# Substitutions in a nanobody designed against XisI

The target is the XisI protein from Armatimonas sp.: MDSVKEIIKQILSEYVEFFGIQPNMEIEAIFDDEKGHYELLQHGWIGNRRVHGVFLHLDVKGEKIWIQHDGTSDGIATDLMEAGISPKQIILAFRSPSEREGGIFAVA

The starting binder is a nanobody (VHH): EVKLVESGGGLVQPGGSLRLSCAASGSGLKLSLLGWYRQTPGKQRDLVADINVKGRTNYGDSVKGRFTISRDNTKNTVYLQMNSLKPEDTAVYYCYGRYFEVAEYWGQGTQVTVSS

The predicted pose of the binder on its target:
């Protein structure tokens, strides 16, 4: 079993466990191990305001993790590194390739 | 709707301690980030400290080593332990809460005054 994929599923499952089912709000996991897609979908209501969208989207390509969307604002990359993932395995895919240069994360 | 209610402010001498508390009530929505900002008249609100559900913290530079933030996820409550207080810590302290990128909430503020 791919340890990168298992780490991702554990981290994302912790978000689901804490936030997943609340009155009028749900976060649910959609994991595709075969294609390496790991998403959390968020949907519900705050008062009369509709909330619906992708909360987290990570793709695994080889040993690298492409963060396609990060709705945490705290930084899912930090959670990954605390779990032992090297920053050289992480791509901030929501930034253009030129914007990725100069940081601690991989460009590609 | 979520309401943030602060308590624990007051007058204290330099070198003293205070503990602030803030409880989130209302809809029962669990907040992803809880924290404290402070403001003096005529200035912008400055981050004092925040903490996420996993216990990861950020502190303003002027309070590192003196203040400690903590949270109780079961009560949706955040605490700020303020030690070694200085006159420059005098401000209105606002509880801050956020549900990811979806919503943010502010308390009404509690006055902290450090004066000899």
């Amino acid at each position: 079993m791919d340890s990168v994929k298992e780490i991702i599923k554990q981290i994302l499952s912790e978000y689901v466990e804490f936030f997943g089912i609340q009155p009028n709000m749900e976060i649910e996991a959609i994991f595709d191990d075969e294609k390496g897609h790991y998403e959390l979908l968020q949907h519900g209501w705050i008062g009369n305001r509709r909330v619906h969208g992708v909360f987290l989207h990570l793709d695994v390509k080889g040993e690298k993790i492409w963060i396609q969307h990060d709705g945490t604002s705290d930084g899912i990359a930090t959670d990954l590194m605390e779990a032992g993932i090297s920053p050289k395995q992480i791509i901030l895919a929501f930034r253009s390739p030129s914007e990725r240069e100069g940081g601690i994360f991989a460009v590609a | 709707e979520v309401k943030l209610v602060e308590s624990g402010g007051g007058l204290v001498q330099p070198g003293g301690s205070l503990r602030l508390s803030c409880a989130a009530s209302g809809s029962g929505l669990k907040l992803s980030l809880l924290g404290w900002y402070r403001q003096t008249p005529g200035k912008q609100r400055d981050l004092v400290a925040d903490i996420n559900v996993k216990g990861r913290t950020n502190y303003g530079d002027s309070v590192k080593g003196r203040f400690t933030i903590s949270r109780d996820n079961t009560k949706n409550t955040v605490y700020l332990q303020m030690n070694s207080l200085k006159p420059e810590d005098t401000a209105v302290y606002y509880c801050y809460g956020r549900y990811f990128e979806v919503a943010e909430y502010w308390g009404q503020g509690t006055q902290v005054t450090v004066s000899s």

Numbering is sequential along each chain, without an antibody scheme. The target's site includes a helix bearing aromatic Y15, F18 and F19, strand residues such as M25, Q42 and F55, and a loop from G71 to G75. Nearby E14, D74, D79 and E82 make one side acidic.

Every structure and outcome here is computed from modeled complexes rather than measured. Each variant is compared with the parent sequence, the best design so far. Substitutions always refer to the binder.

## 1. L31Y and R56K

With L31Y in CDR1 and R56K in CDR2, the variant ranks worse. Binder R56 forms salt bridges with target D79 and E82, whereas lysine keeps only the packing against T78. Position 31 stays peripheral. Charge alone may be insufficient: arginine's broad guanidinium group spans carboxylates more easily.

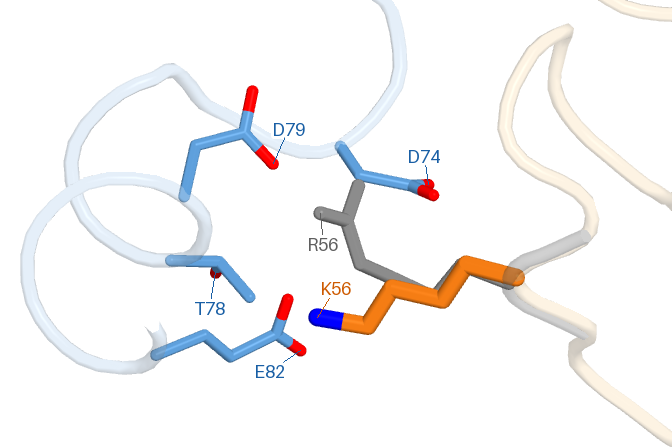
R56K beside target D74, T78, D79 and E82, with the old side chain gray, the new one orange and target residues blue. Here and below, any dashes link polar atoms that lie close in one sampled model; only those that persist from model to model count as bonds in the text.

## 2. N52Q, Y99V and F100S

Combining N52Q in CDR2 with Y99V and F100S in CDR3 greatly reduces predicted binding. No reliable binding arrangement emerges. In the parent, binder Y99 hydrogen-bonds to target Q42, and binder F100 rests against target Y15, F19 and F55. Losing both rings plausibly matters more than changing peripheral N52.

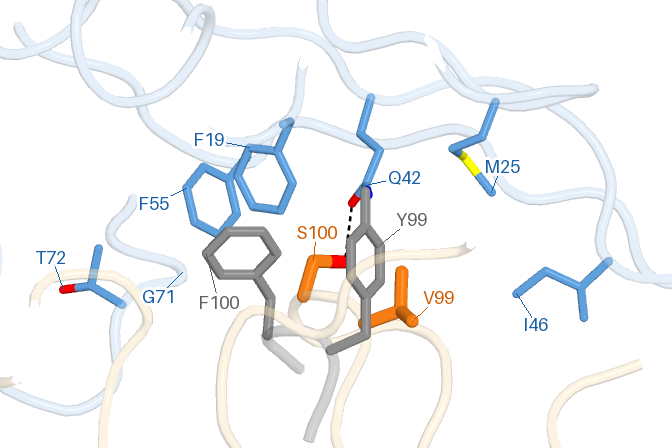
F100S and Y99V near target F19, M25, Q42 and F55.

## 3. K30I and E101D

K30I in CDR1 and E101D in CDR3 leave predicted binding essentially unchanged, so the parent stays. Isoleucine gives up lysine's hydrogen bond to the target F18 backbone but still touches F19. Aspartate hydrogen-bonds to target H69 and, backbone to backbone, to G71. Gains and losses may cancel.

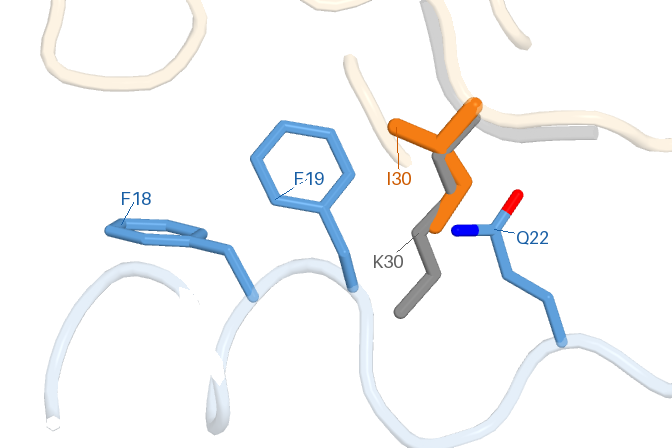
K30I beside target F18, F19 and Q22.

## 4. L31S, K54G and R98S

The variant with L31S, K54G and R98S ranks far worse, and its placement is uncertain. Binder L31 and R98 only graze the target in the parent, but K54 in CDR2 pairs with target E14 and D79. Removing that positive charge is the likeliest cause.

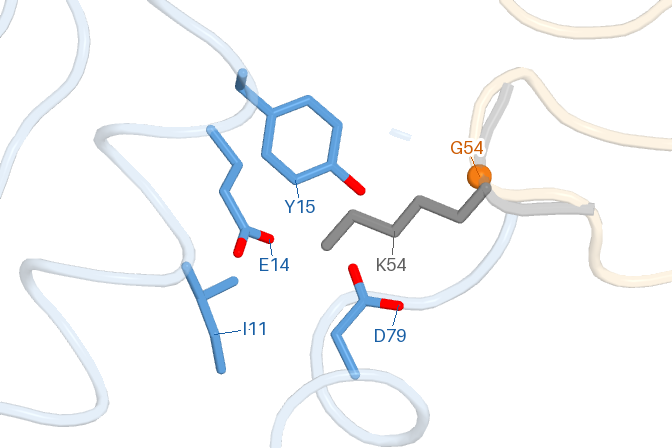
K54G near target E14 and D79, with the variant laid onto the parent's pose.

## 5. S32F and R98D

S32F in CDR1 and R98D in CDR3 increase predicted affinity. Serine packs only against target F19, while phenylalanine also reaches Y15, T72 and D74, linking helix and loop. Aspartate hydrogen-bonds to target S73, which arginine merely brushes. Either could contribute, and both enter the parent sequence.

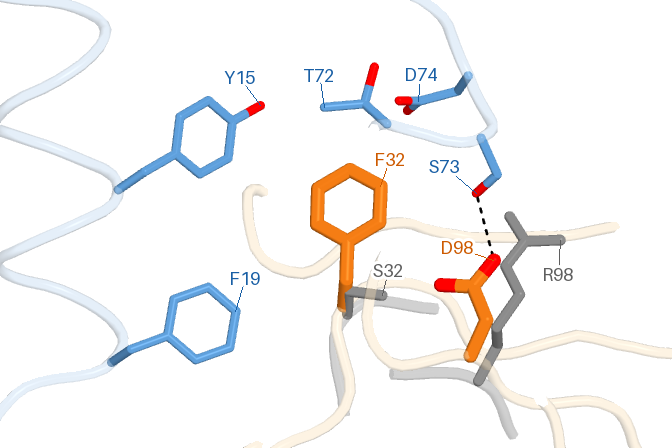
S32F and R98D among target Y15, F19, T72, S73 and D74.

## 6. F32G and E101V

Predicted affinity decreases sharply with F32G and E101V. Glycine leaves the space between target Y15, F19 and T72 largely unfilled. Valine keeps the backbone bond to target G71 but cannot reproduce glutamate's hydrogen bond to H69. Both losses probably count.

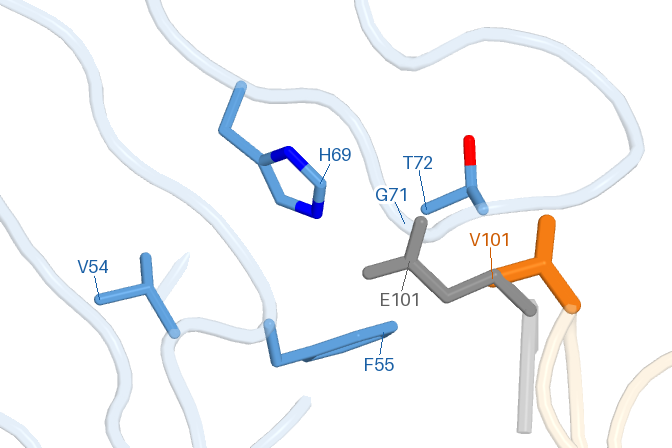
E101V beside target H69, G71 and T72.

## 7. D98G and F100Y

D98G with F100Y comes out far behind in the prediction. Glycine drops the hydrogen bond to target S73. Tyrosine bonds to target Q42 and the V54 backbone, but loses phenylalanine's contacts with F19 and T72. New hydrogen bonds evidently need not compensate for lost contacts.

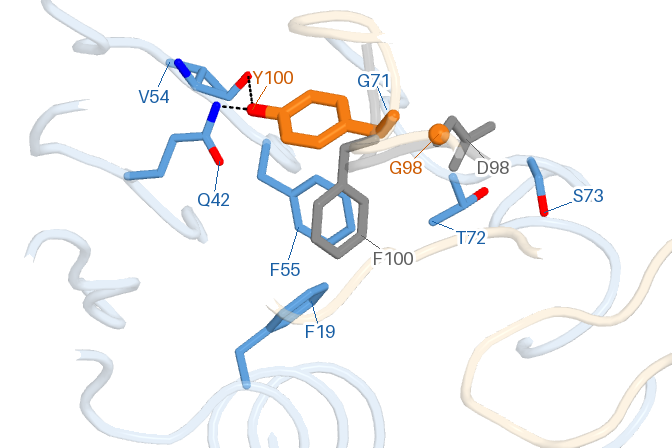
F100Y and D98G near target F19, Q42, V54, F55 and S73.

## 8. F32L, V53Y and E101Q

Predicted binding is improved by F32L, V53Y and E101Q together. Leucine retains packing on target F19 and T72. Tyrosine in CDR2 covers target Y15, F18 and F19, extending valine's reach. Glutamine trades glutamate's bond to target H69 for hydrogen bonds to the backbone of D70, G71 and T72. Unlike a carboxylate, its amide can donate to carbonyls, which may suit this loop. No single substitution can be credited, and all three are carried forward.

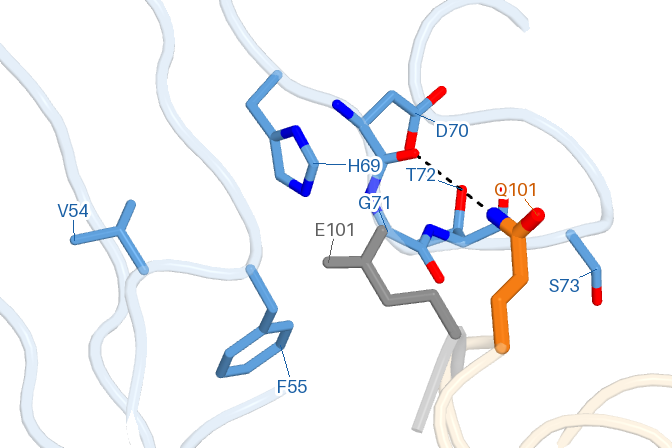
E101Q beside target H69, D70, G71, T72 and S73.

## 9. L29Y and R56F

With L29Y in CDR1 and R56F, the variant ranks far worse. It has no dependable modeled position. In the parent, binder L29 packs against target M25 and I46, and R56 now pairs with target D74, D79 and E82. Phenylalanine offers these acids no countercharge, and tyrosine may fit poorly at 29.

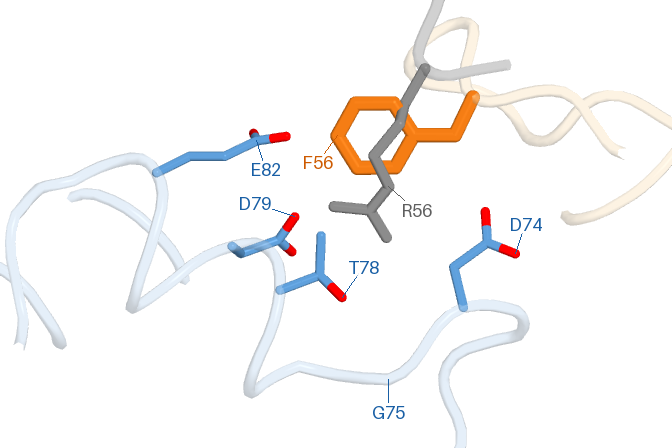
R56F facing target D74, T78, D79 and E82.

## 10. L29F and F100R

L29F and F100R strongly reduce predicted binding. Phenylalanine at 29 loses leucine's hold on target M25 and I46, and neighboring binder K30 loses its hydrogen bonds. Arginine bonds to target Q42 but abandons Y15, G71 and T72. Its charge probably suits this largely nonpolar spot poorly.

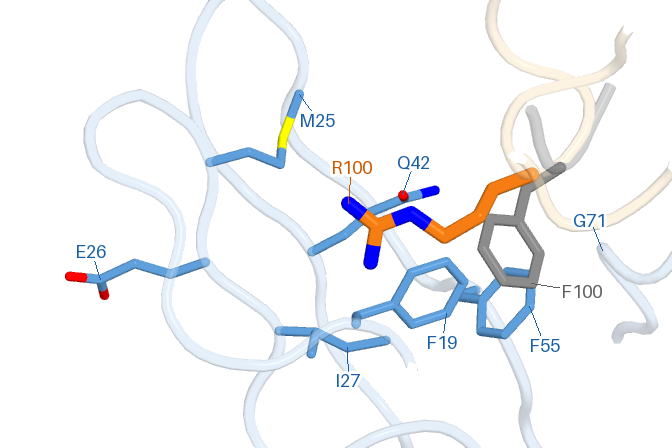
F100R among target F19, I27, Q42 and F55.

## 11. Y53L and Q101L

The pair Y53L and Q101L falls far behind in the prediction. Leucine at 53 touches the same target aromatics as tyrosine. Leucine at 101 instead moves to target G53, forfeiting the hydrogen bonds to the D70–T72 backbone. That larger contact change points toward position 101.

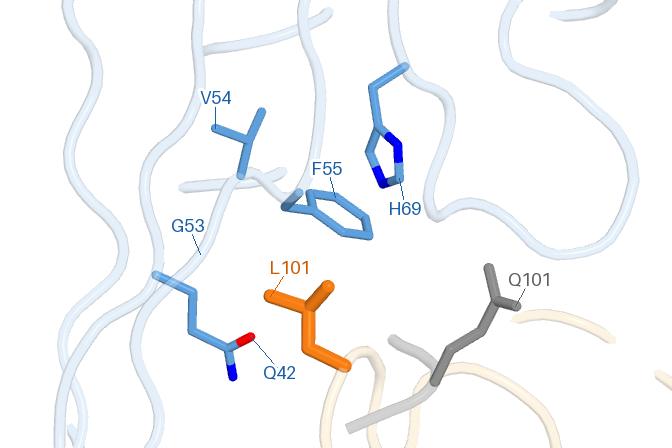
Q101L near target G53, V54, F55 and H69, with the parent laid onto the variant's pose.

## 12. L33E and Y105F

Predicted affinity drops steeply with L33E in CDR1 and Y105F in CDR3. Leucine packs against target D74. Glutamate gains a hydrogen bond to target S73 but puts negative charge beside D74, so repulsion is a likely explanation. Position 105 loses only a marginal contact with target I46.

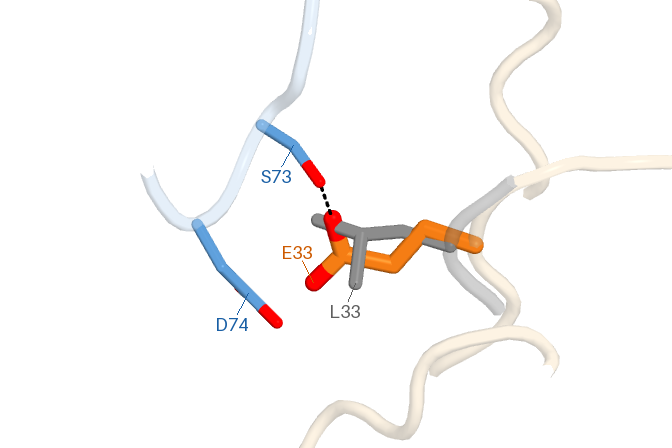
L33E beside target S73 and D74.

## 13. L29S and F100W

L29S with F100W ranks far worse. Serine leaves target M25 and I46, and binder K30 again loses its hydrogen bonds. Tryptophan keeps target F55 and G71 but exchanges Y15, F19 and T72 for Q42 and V54, suggesting that the larger ring sits differently.

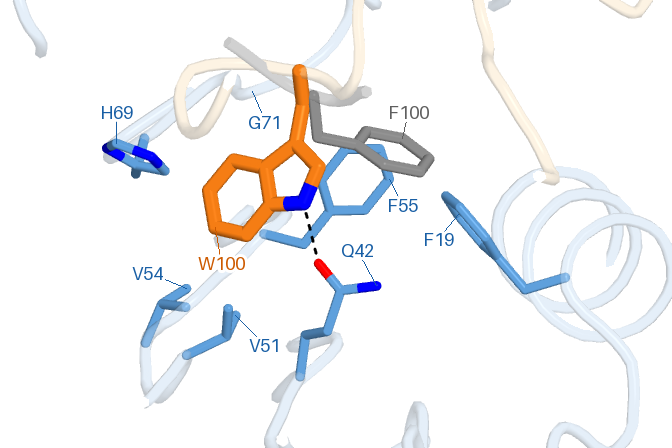
F100W near target F19, Q42, V54, F55 and G71.

## 14. L32W, L33H and R56K

Together, L32W, L33H and R56K greatly decrease predicted affinity. The complex is too uncertain for contacts to explain why. Tryptophan might crowd the space by target F19 and T72, histidine alters the neighbor of target D74, and lysine may again substitute poorly for arginine.

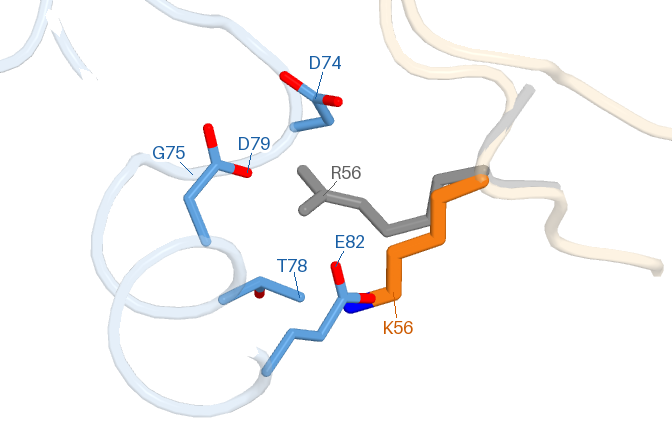
R56K near target D74, D79 and E82, with the variant laid onto the parent's pose.

## 15. L32N and R56Y

The variant carrying L32N and R56Y comes out far behind in the prediction. Asparagine bonds to target S73 but loses leucine's packing on T72. Tyrosine hydrogen-bonds to target D79 and E82, yet these neutral bonds probably cannot replace arginine's salt bridges.

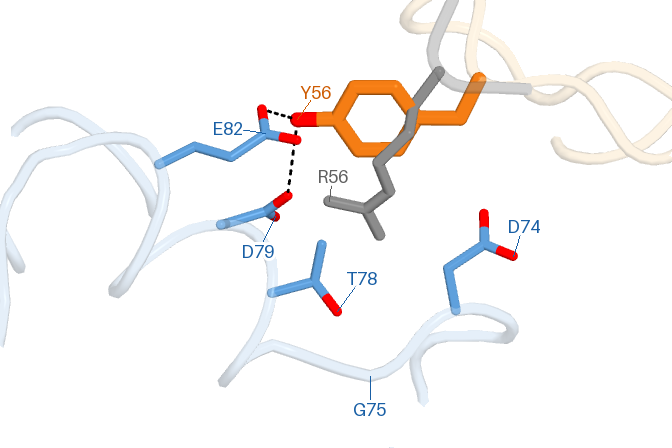
R56Y facing target D74, D79 and E82.

## 16. L31I, Y53W and F100L

Predicted binding is much reduced with L31I, Y53W and F100L. Position 31 remains peripheral, and tryptophan exchanges target F19 for E14. Leucine keeps target F19 and F55 but shifts from Y15, G71 and T72 toward M25 and I27. Hydrophobicity alone seems insufficient without matching shape.

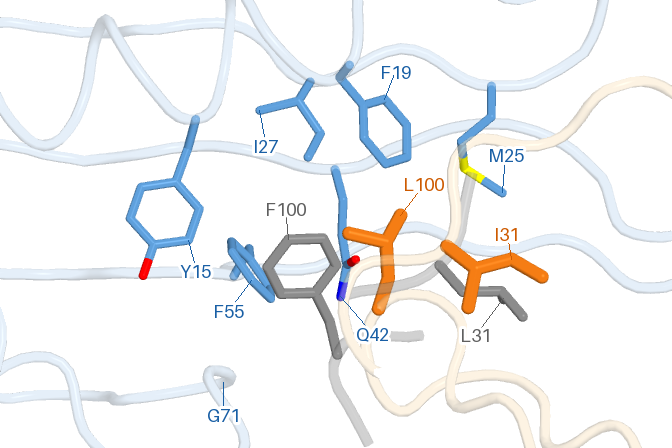
F100L and L31I near target Y15, F19, M25, I27 and F55.

## 17. L29S and R56H

With L29S and R56H, the variant ranks far worse. Serine's backbone bonds to target Q22, but the packing on M25 and I46 disappears. Histidine, shorter than arginine and usually neutral, replaces the salt bridges with a hydrogen bond to target E82. Both changes plausibly hurt.

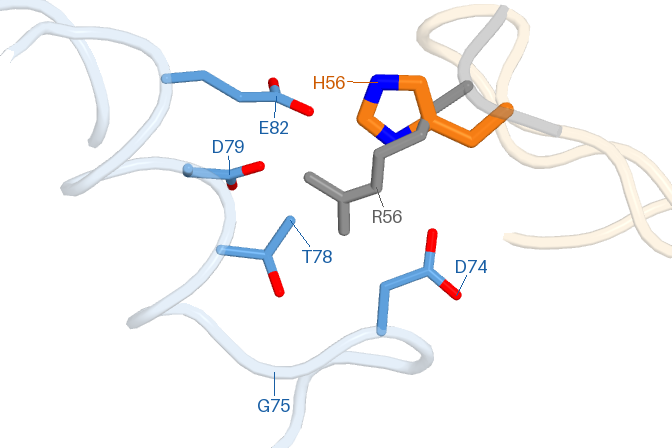
R56H facing target D74, D79 and E82.

## The resulting design

Variant 8 is the best overall. It carries S32L, V53Y, R98D and E101Q relative to the start, ranks far better in the prediction, and has a confidently modeled interface.

Its sequence is: EVKLVESGGGLVQPGGSLRLSCAASGSGLKLLLLGWYRQTPGKQRDLVADINYKGRTNYGDSVKGRFTISRDNTKNTVYLQMNSLKPEDTAVYYCYGDYFQVAEYWGQGTQVTVSS

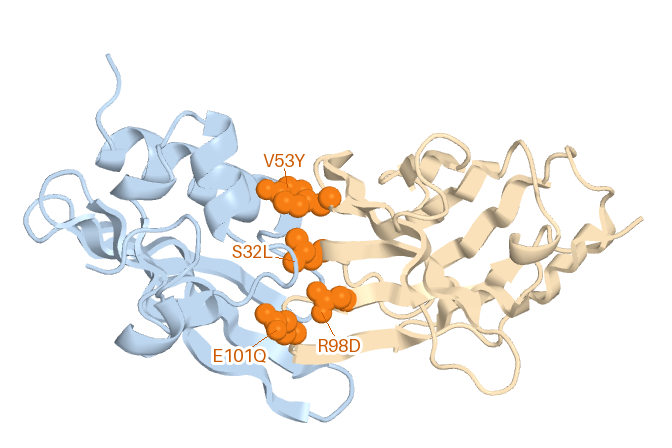
The final complex, with the target pale blue, the binder pale orange and side chains that differ from the start as orange spheres.

## What this target wants

Because substitutions come in groups, preferences at individual positions remain inferences. The predictions favor a well-fitted nonpolar center: binder F100 against target Y15, F19 and F55, Y53 over the aromatic helix, and leucine or phenylalanine at 32. Binder L29 and Y99 extend this packing to target M25, with Y99 also bonding to Q42.

Around that center, they favor positive binder K54 and R56 facing the target's acids. Along the target loop, binder Q101 supplies hydrogen bonds to the backbone and D98 bonds to S73.

The predictions argue against replacing binder L29, R56 or F100, even with similar residues, and against glycine at 32 or 54. They also disfavor a nonpolar side chain at 101 and a negative charge at 33, beside target D74.